Interviewer: The target is a FeoA domain protein from Planctomycetia: MKAQTLAVQGEETGEMVPLSLLRVGETGCVGEVLGHVDLVHRLREMGFYDGAKVKMIRKGSPCIIGLAGQRLGFRCDDLARVLVRIPAMAS

The starting antibody Fv is: VH: EVTLKESGPALVKPTQTLTLTCTFSGFSISTVHYAFGWIRQPPGKALEWLANIDYNDGKDYNPSLKNRLTISKDTSKNQVVLTMTNMDPVDTATYYCARSRYDIIQVWGQGTMVTVSS VL: DIQMTQSPSSLSASVGDRVTITCLASEDISSFLAWYQQKPGKAPKLLIYAAIILKSGVPSRFSGSGSGTDYTLTISSLQPEDFATYYCQQLYSYPLTFGGGTKVEIK

Designer: All structures and binding changes here are computational predictions, not observations.

Interviewer: Take each chain as numbered sequentially, with binder residues marked HC (heavy) or LC (light) and target residues unmarked. The first mutant changes HC arginine 101 to lysine, LC phenylalanine 32 to tyrosine and LC lysine 55 to glutamine. The arginine rests on Met89, the phenylalanine meets Ser20, Leu21 and Lys59, and LC Lys55 has no steady partner. Is this predicted to improve on the start?

Designer: Yes, an improvement, and it becomes the working design. HC Lys101 forms a salt bridge with Glu15 and touches Ala7. LC Tyr32 stays against Ser20 and Leu21 and adds a hydrogen bond to the Ser20 backbone, while LC Gln55 makes no lasting contact. Either new polar link could explain the gain.

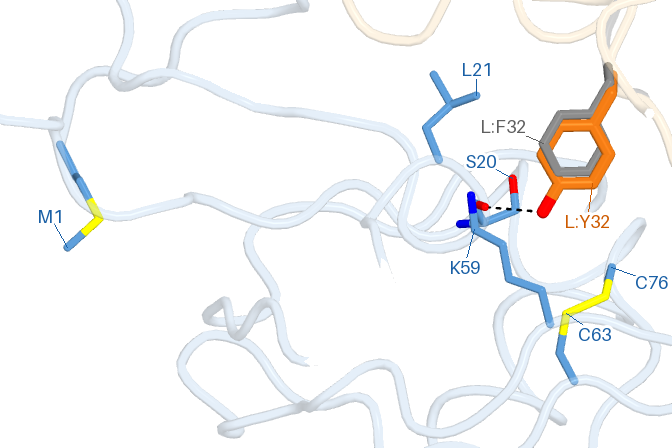
LC phenylalanine 32 to tyrosine, old side chain gray and new orange, with target residues including Ser20, Leu21 and Lys59 in blue. Dashes in these pictures mark polar contacts in a single prediction; the text goes by what most predictions agree on, which may be fewer bonds.

Interviewer: Next come HC glutamine 106 to lysine, LC serine 30 to tyrosine and LC serine 31 to asparagine. The glutamine touches Ala7, LC Ser30 grazes Cys76 and Asp77, and LC Ser31 hydrogen-bonds to Asp77 and Arg81. Does the modelled mutant hold on as well as before?

Designer: No, far less well, and it has no reliable placement. Asparagine may be too long to reproduce serine's close hydrogen bonds, though the other substitutions could share the blame.

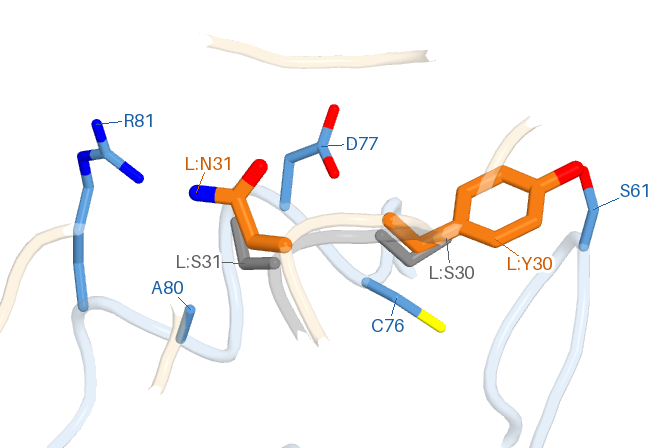
LC serine 31 to asparagine and serine 30 to tyrosine, with target Cys76, Asp77 and Arg81.

Interviewer: LC Ile53 brushes Pro18, Leu34 and Leu83, LC Ser56 has no steady contact, and LC Tyr92 skims Gly60. After LC isoleucine 53 to aspartate, serine 56 to arginine and tyrosine 92 to phenylalanine, is binding more or less avid?

Designer: Far less avid, the prediction says, with no dependable pose. Those faint contacts explain little, although aspartate's charge may be unwelcome beside a nonpolar patch.

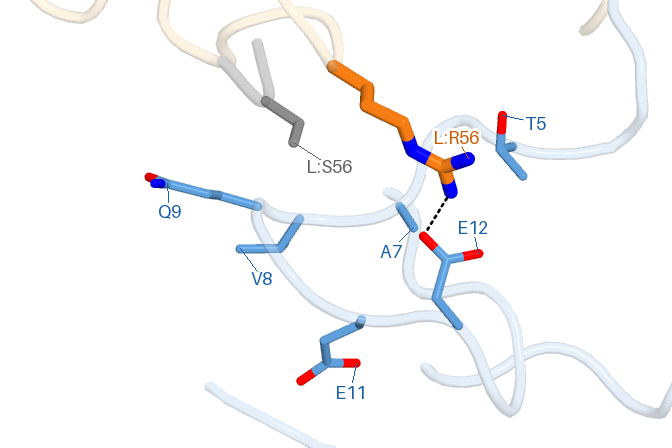
LC serine 56 to arginine, with target Ala7, Val8 and Glu11.

Interviewer: HC His33 lies against Met89, LC Ser31 bonds to Asp77 and Arg81, and LC Ile52 leans on Arg81. Any binding benefit from HC histidine 33 to isoleucine, LC serine 31 to arginine and LC isoleucine 52 to glutamate?

Designer: None. The set is a large predicted liability, and the pose is uncertain. The new charges look complementary to Asp77 and Arg81, but long charged side chains may not replace a snug fit.

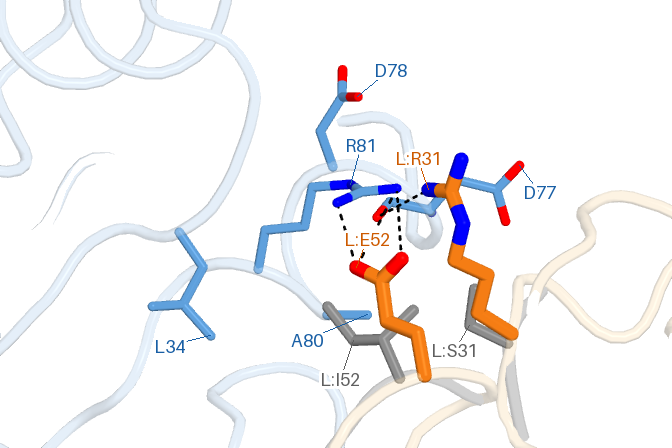
LC serine 31 to arginine and isoleucine 52 to glutamate, with target Asp77 and Arg81.

Interviewer: HC Val32 just reaches Met89, HC Ile104 grazes Leu21, and LC Ile52 sits against Arg81. What's the verdict on HC valine 32 to alanine, HC isoleucine 104 to proline and LC isoleucine 52 to leucine?

Designer: Unfavorable: much weaker computed binding, without a trustworthy structure. Proline restricts the backbone and might distort the third HC binding loop, or leucine's different branching might fit Arg81 poorly.

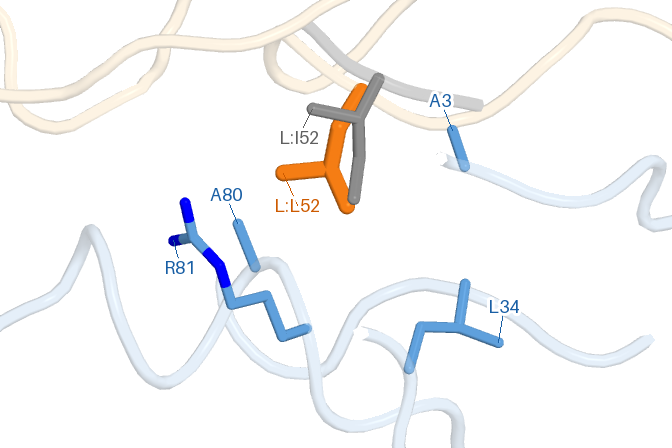
LC isoleucine 52 to leucine, with target Leu34, Ala80 and Arg81.

Interviewer: Now LC aspartate 28 to histidine, serine 30 to lysine and serine 56 to tyrosine. The aspartate sits near the similarly charged Asp77, LC Ser30 brushes Cys76 and Asp77, and LC Ser56 lacks a partner. Is this mutant a weaker or stronger binder?

Designer: Much weaker in the prediction, with no settled pose. Removing repulsion near Asp77 should help in principle, so the contacts don't explain this.

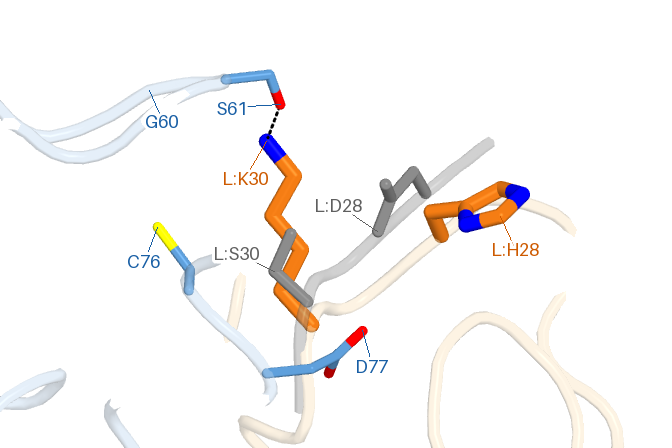
LC serine 30 to lysine and aspartate 28 to histidine, with target Cys76 and Asp77.

Interviewer: HC Thr31 makes no steady contact, HC Gln106 touches Ala7, and LC Tyr32 bonds to Ser20 and covers Leu21. Are HC threonine 31 to serine, HC glutamine 106 to aspartate and LC tyrosine 32 to serine predicted to improve the working design?

Designer: No, a step backward. The binder shifts, neither new HC residue holds the target, and LC Ser32 only grazes Leu21. Losing the ring and its hydrogen bond probably contributes, as may losing the Ala7 contact.

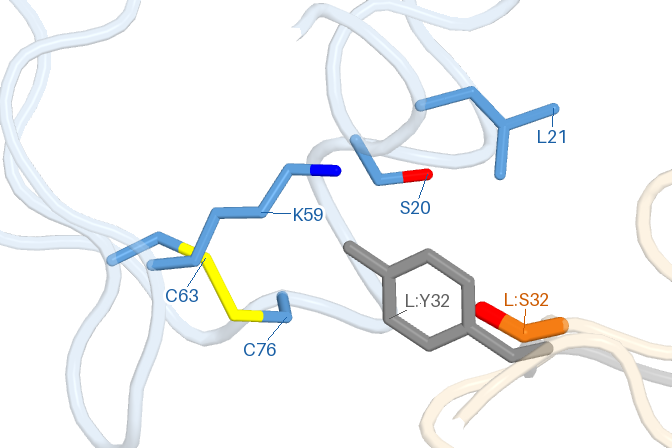
LC tyrosine 32 to serine, with target Ser20, Leu21 and Lys59.

Interviewer: Consider LC serine 30 to tyrosine, tyrosine 32 to arginine and isoleucine 53 to tyrosine. The serine skims Cys76 and Asp77, LC Tyr32 holds Ser20 and Leu21, and the isoleucine brushes the Pro18 patch. Does the mutant still hold on as well?

Designer: No, its predicted hold is far poorer, and its position is unclear. Arginine may be a poor substitute for a ring against Leu21, especially near the positive Lys59.

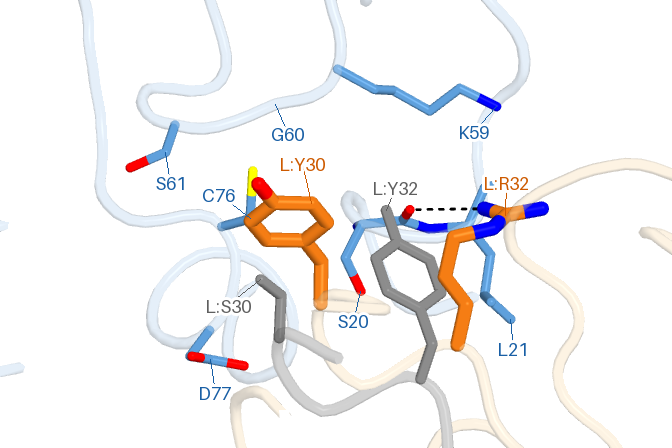
LC tyrosine 32 to arginine and serine 30 to tyrosine, with target Leu21, Lys59 and Cys76.

Interviewer: HC Tyr102 nestles against Val17, Leu21, Arg23 and Glu26, hydrogen-bonding to that glutamate. HC His33 meets Met89, and LC Ser31 links Asp77 and Arg81. After HC histidine 33 to tryptophan, HC tyrosine 102 to arginine and LC serine 31 to asparagine, is binding more or less avid?

Designer: Far less avid, as modelled, and no convincing complex emerges. Several contact sites change together, but an arginine there could both lose the ring's packing and repel Arg23.

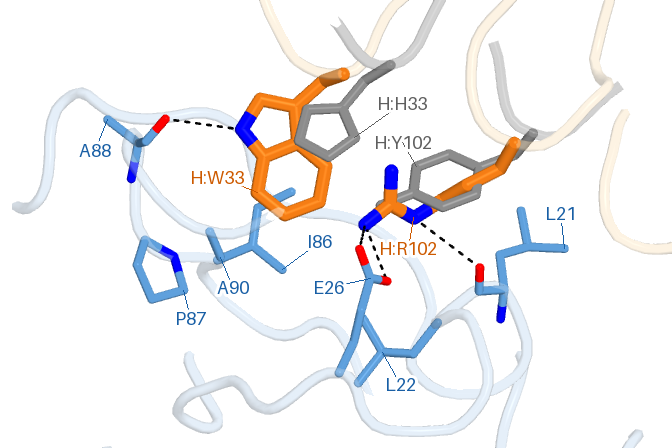
HC tyrosine 102 to arginine and histidine 33 to tryptophan, with target Leu21, Glu26 and Ala88.

Interviewer: Any benefit from HC tyrosine 102 to lysine, LC serine 31 to glutamate and LC glutamine 55 to leucine? The tyrosine spans Leu21 and Glu26, the serine bonds to Asp77 and Arg81, and the glutamine has no regular contact.

Designer: None. Expected binding falls sharply, leaving no reliable pose. Glutamate would bring negative charge beside Asp77, and lysine lacks tyrosine's flat packing surface; both plausibly hurt.

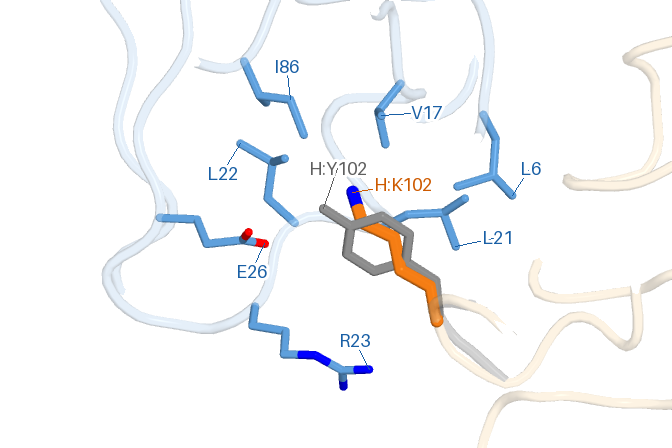
HC tyrosine 102 to lysine, laid onto the earlier design's pose, with target Val17, Leu21, Arg23 and Glu26.

Interviewer: HC Tyr102 bonds to Glu26, LC Tyr32 bonds to the Ser20 backbone, and LC Ser56 stays unengaged. What's the verdict on HC tyrosine 102 to phenylalanine, LC tyrosine 32 to serine and LC serine 56 to isoleucine?

Designer: Unfavorable: far weaker predicted binding, with the placement in doubt. The earlier mutant with LC Ser32 suffers less, which hints that the hydroxyl of HC Tyr102 matters, although the other substitutions differ too.

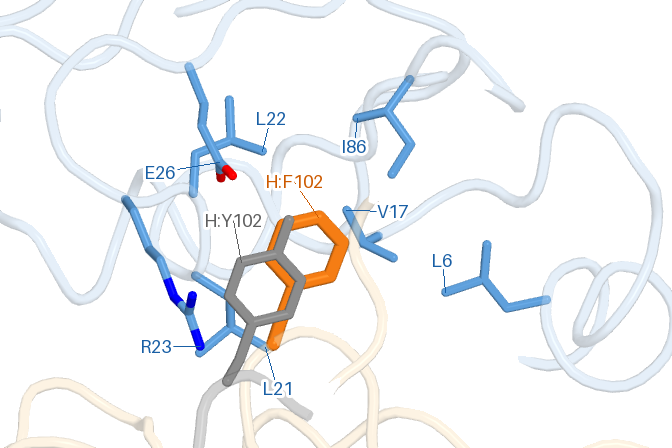
HC tyrosine 102 to phenylalanine, with target Leu21, Arg23 and Glu26.

Interviewer: Take HC isoleucine 29 to leucine, HC valine 32 to proline and LC tyrosine 49 to isoleucine. HC Ile29 has no steady partner, and the valine grazes Met89. The tyrosine, a framework residue, rests on Leu6 and Pro18 and bonds to the Leu6 backbone. Is the mutant a weaker or stronger partner?

Designer: Stronger, by prediction, so it becomes the working design. LC Ile49 lies against Val8 and Pro18, HC Pro32 brushes Ala90 and Ser91, and HC Leu29 makes no lasting contact. Compact nonpolar packing may outweigh the lost hydrogen bond, or the HC substitutions may steady their loop.

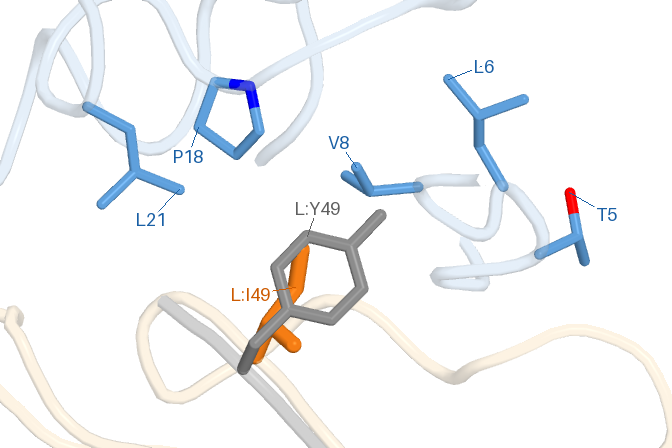
LC tyrosine 49 to isoleucine, with target Leu6, Val8 and Pro18.

Interviewer: In this design HC His33 meets Met89, LC Ile49 meets Val8 and Pro18, and LC Ile53 also presses on Pro18. Are HC histidine 33 to asparagine, LC isoleucine 49 to tyrosine and LC isoleucine 53 to valine a predicted improvement?

Designer: No, a step backward, and the pose moves. HC Asn33 only skims Arg23 and Met89, LC Tyr49 keeps Pro18 but loses Val8, and LC Val53 just reaches Pro18 and Leu83. Looser packing across these sites is the likely cost.

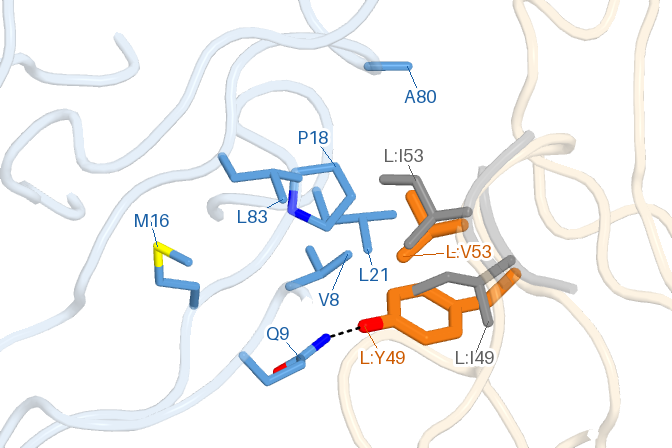
LC isoleucine 53 to valine and isoleucine 49 to tyrosine, with target Val8, Pro18 and Leu83.

Interviewer: HC Tyr34 bonds to the backbone of Gly10 and Glu11, LC Ser31 links Asp77 and Arg81, and LC Ile52 leans on Arg81. With HC tyrosine 34 to proline, LC serine 31 to aspartate and LC isoleucine 52 to tyrosine, does the binder hold on as well?

Designer: No, its computed hold is far weaker, with no dependable arrangement. Proline cannot supply those hydrogen bonds, aspartate probably repels Asp77, and the new tyrosine may crowd Arg81.

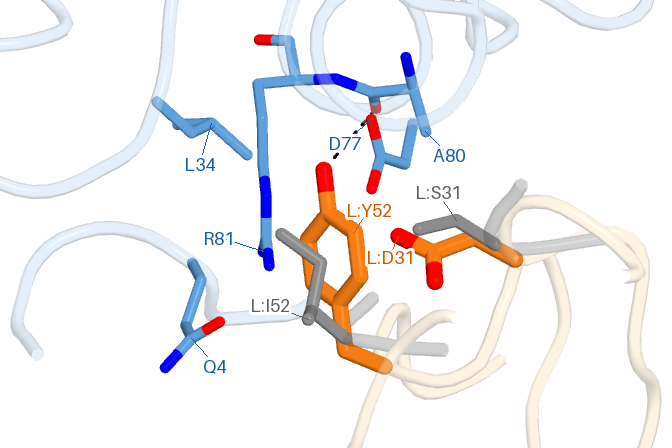
LC isoleucine 52 to tyrosine and serine 31 to aspartate, with target Asp77 and Arg81.

Interviewer: HC Gln106 now bonds to the Val8 backbone, LC Ser30 grazes Cys76 and Asp77, and LC Gln55 touches Ala7. After HC glutamine 106 to histidine, LC serine 30 to tyrosine and LC glutamine 55 to lysine, is binding more or less avid?

Designer: Less avid, the model suggests. LC Tyr30 settles against Ser61 and Cys76, and LC Asp28 no longer sits close to Asp77. However, HC His106 loses steady contact, and LC Lys55 merely brushes Leu6 and Val8. The losses around Ala7 and Val8 seem to outweigh the gains.

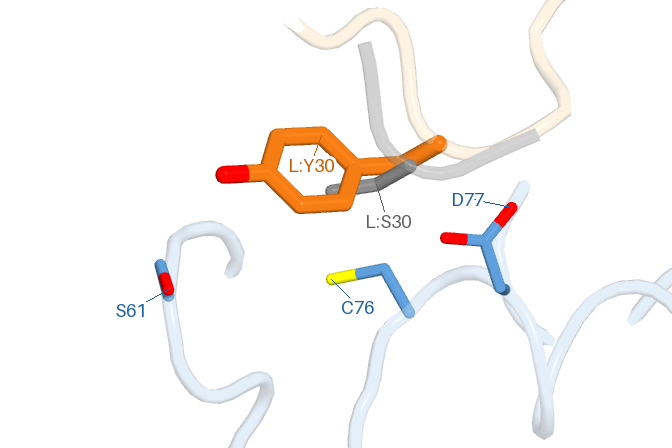
LC serine 30 to tyrosine, with target Ser61, Cys76 and Asp77.

Interviewer: HC Tyr102 occupies its site by Leu21 and Glu26, HC Gln106 bonds to Val8, and LC Ile52 meets Arg81. Any benefit from HC tyrosine 102 to leucine, HC glutamine 106 to glutamate and LC isoleucine 52 to threonine?

Designer: None. It's a severe predicted liability, without a credible pose. Leucine cannot hydrogen-bond to Glu26, glutamate lacks glutamine's amide donor, and threonine offers less nonpolar surface. Any of these could matter.

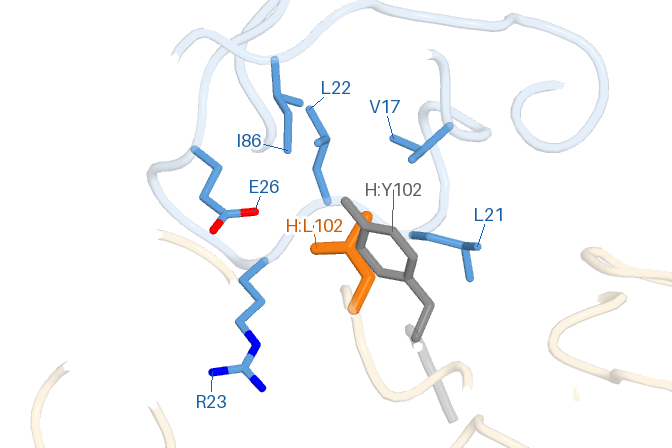
HC tyrosine 102 to leucine, with target Val17, Leu21, Arg23 and Glu26.

Interviewer: Which design comes out best overall?

Designer: The working design carrying HC Leu29, Pro32 and Lys101 with LC Tyr32, Ile49 and Gln55. Its predicted binding is far better than the start's, with moderate confidence in the interface. Its sequence is: VH: EVTLKESGPALVKPTQTLTLTCTFSGFSLSTPHYAFGWIRQPPGKALEWLANIDYNDGKDYNPSLKNRLTISKDTSKNQVVLTMTNMDPVDTATYYCARSKYDIIQVWGQGTMVTVSS VL: DIQMTQSPSSLSASVGDRVTITCLASEDISSYLAWYQQKPGKAPKLLIIAAIILQSGVPSRFSGSGSGTDYTLTISSLQPEDFATYYCQQLYSYPLTFGGGTKVEIK

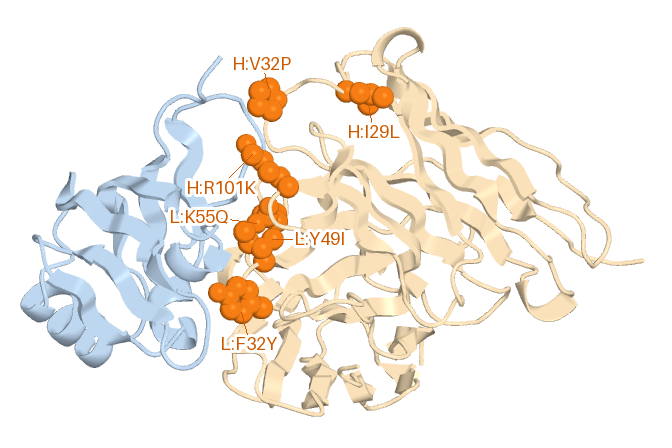
The whole final complex, target pale blue and binder pale orange, with side chains that differ from the start as orange spheres.

Interviewer: What does this target want from a binder?

Designer: No substitution appears alone, so each preference is an inference. The predictions favor tyrosines that both pack and hydrogen-bond: HC Tyr102 by Leu21 and Glu26, LC Tyr32 at Ser20, and HC Tyr34 at Gly10 and Glu11. They favor small, polar LC Ser31 at Asp77 and Arg81, with LC Ile52 against that arginine, and branched nonpolar LC Ile49 and Ile53 around Pro18. HC Lys101 supplies a positive charge for Glu15, HC Gln106 a neutral amide by the Val8 backbone, and HC His33 a modest ring against Met89.

They disfavor larger or charged residues at LC 31, losing the ring at LC 32, and replacing HC Tyr102, HC Gln106 or LC Ile52, even with close relatives. They also argue against giving up a fitted contact just to place an opposite charge near the target.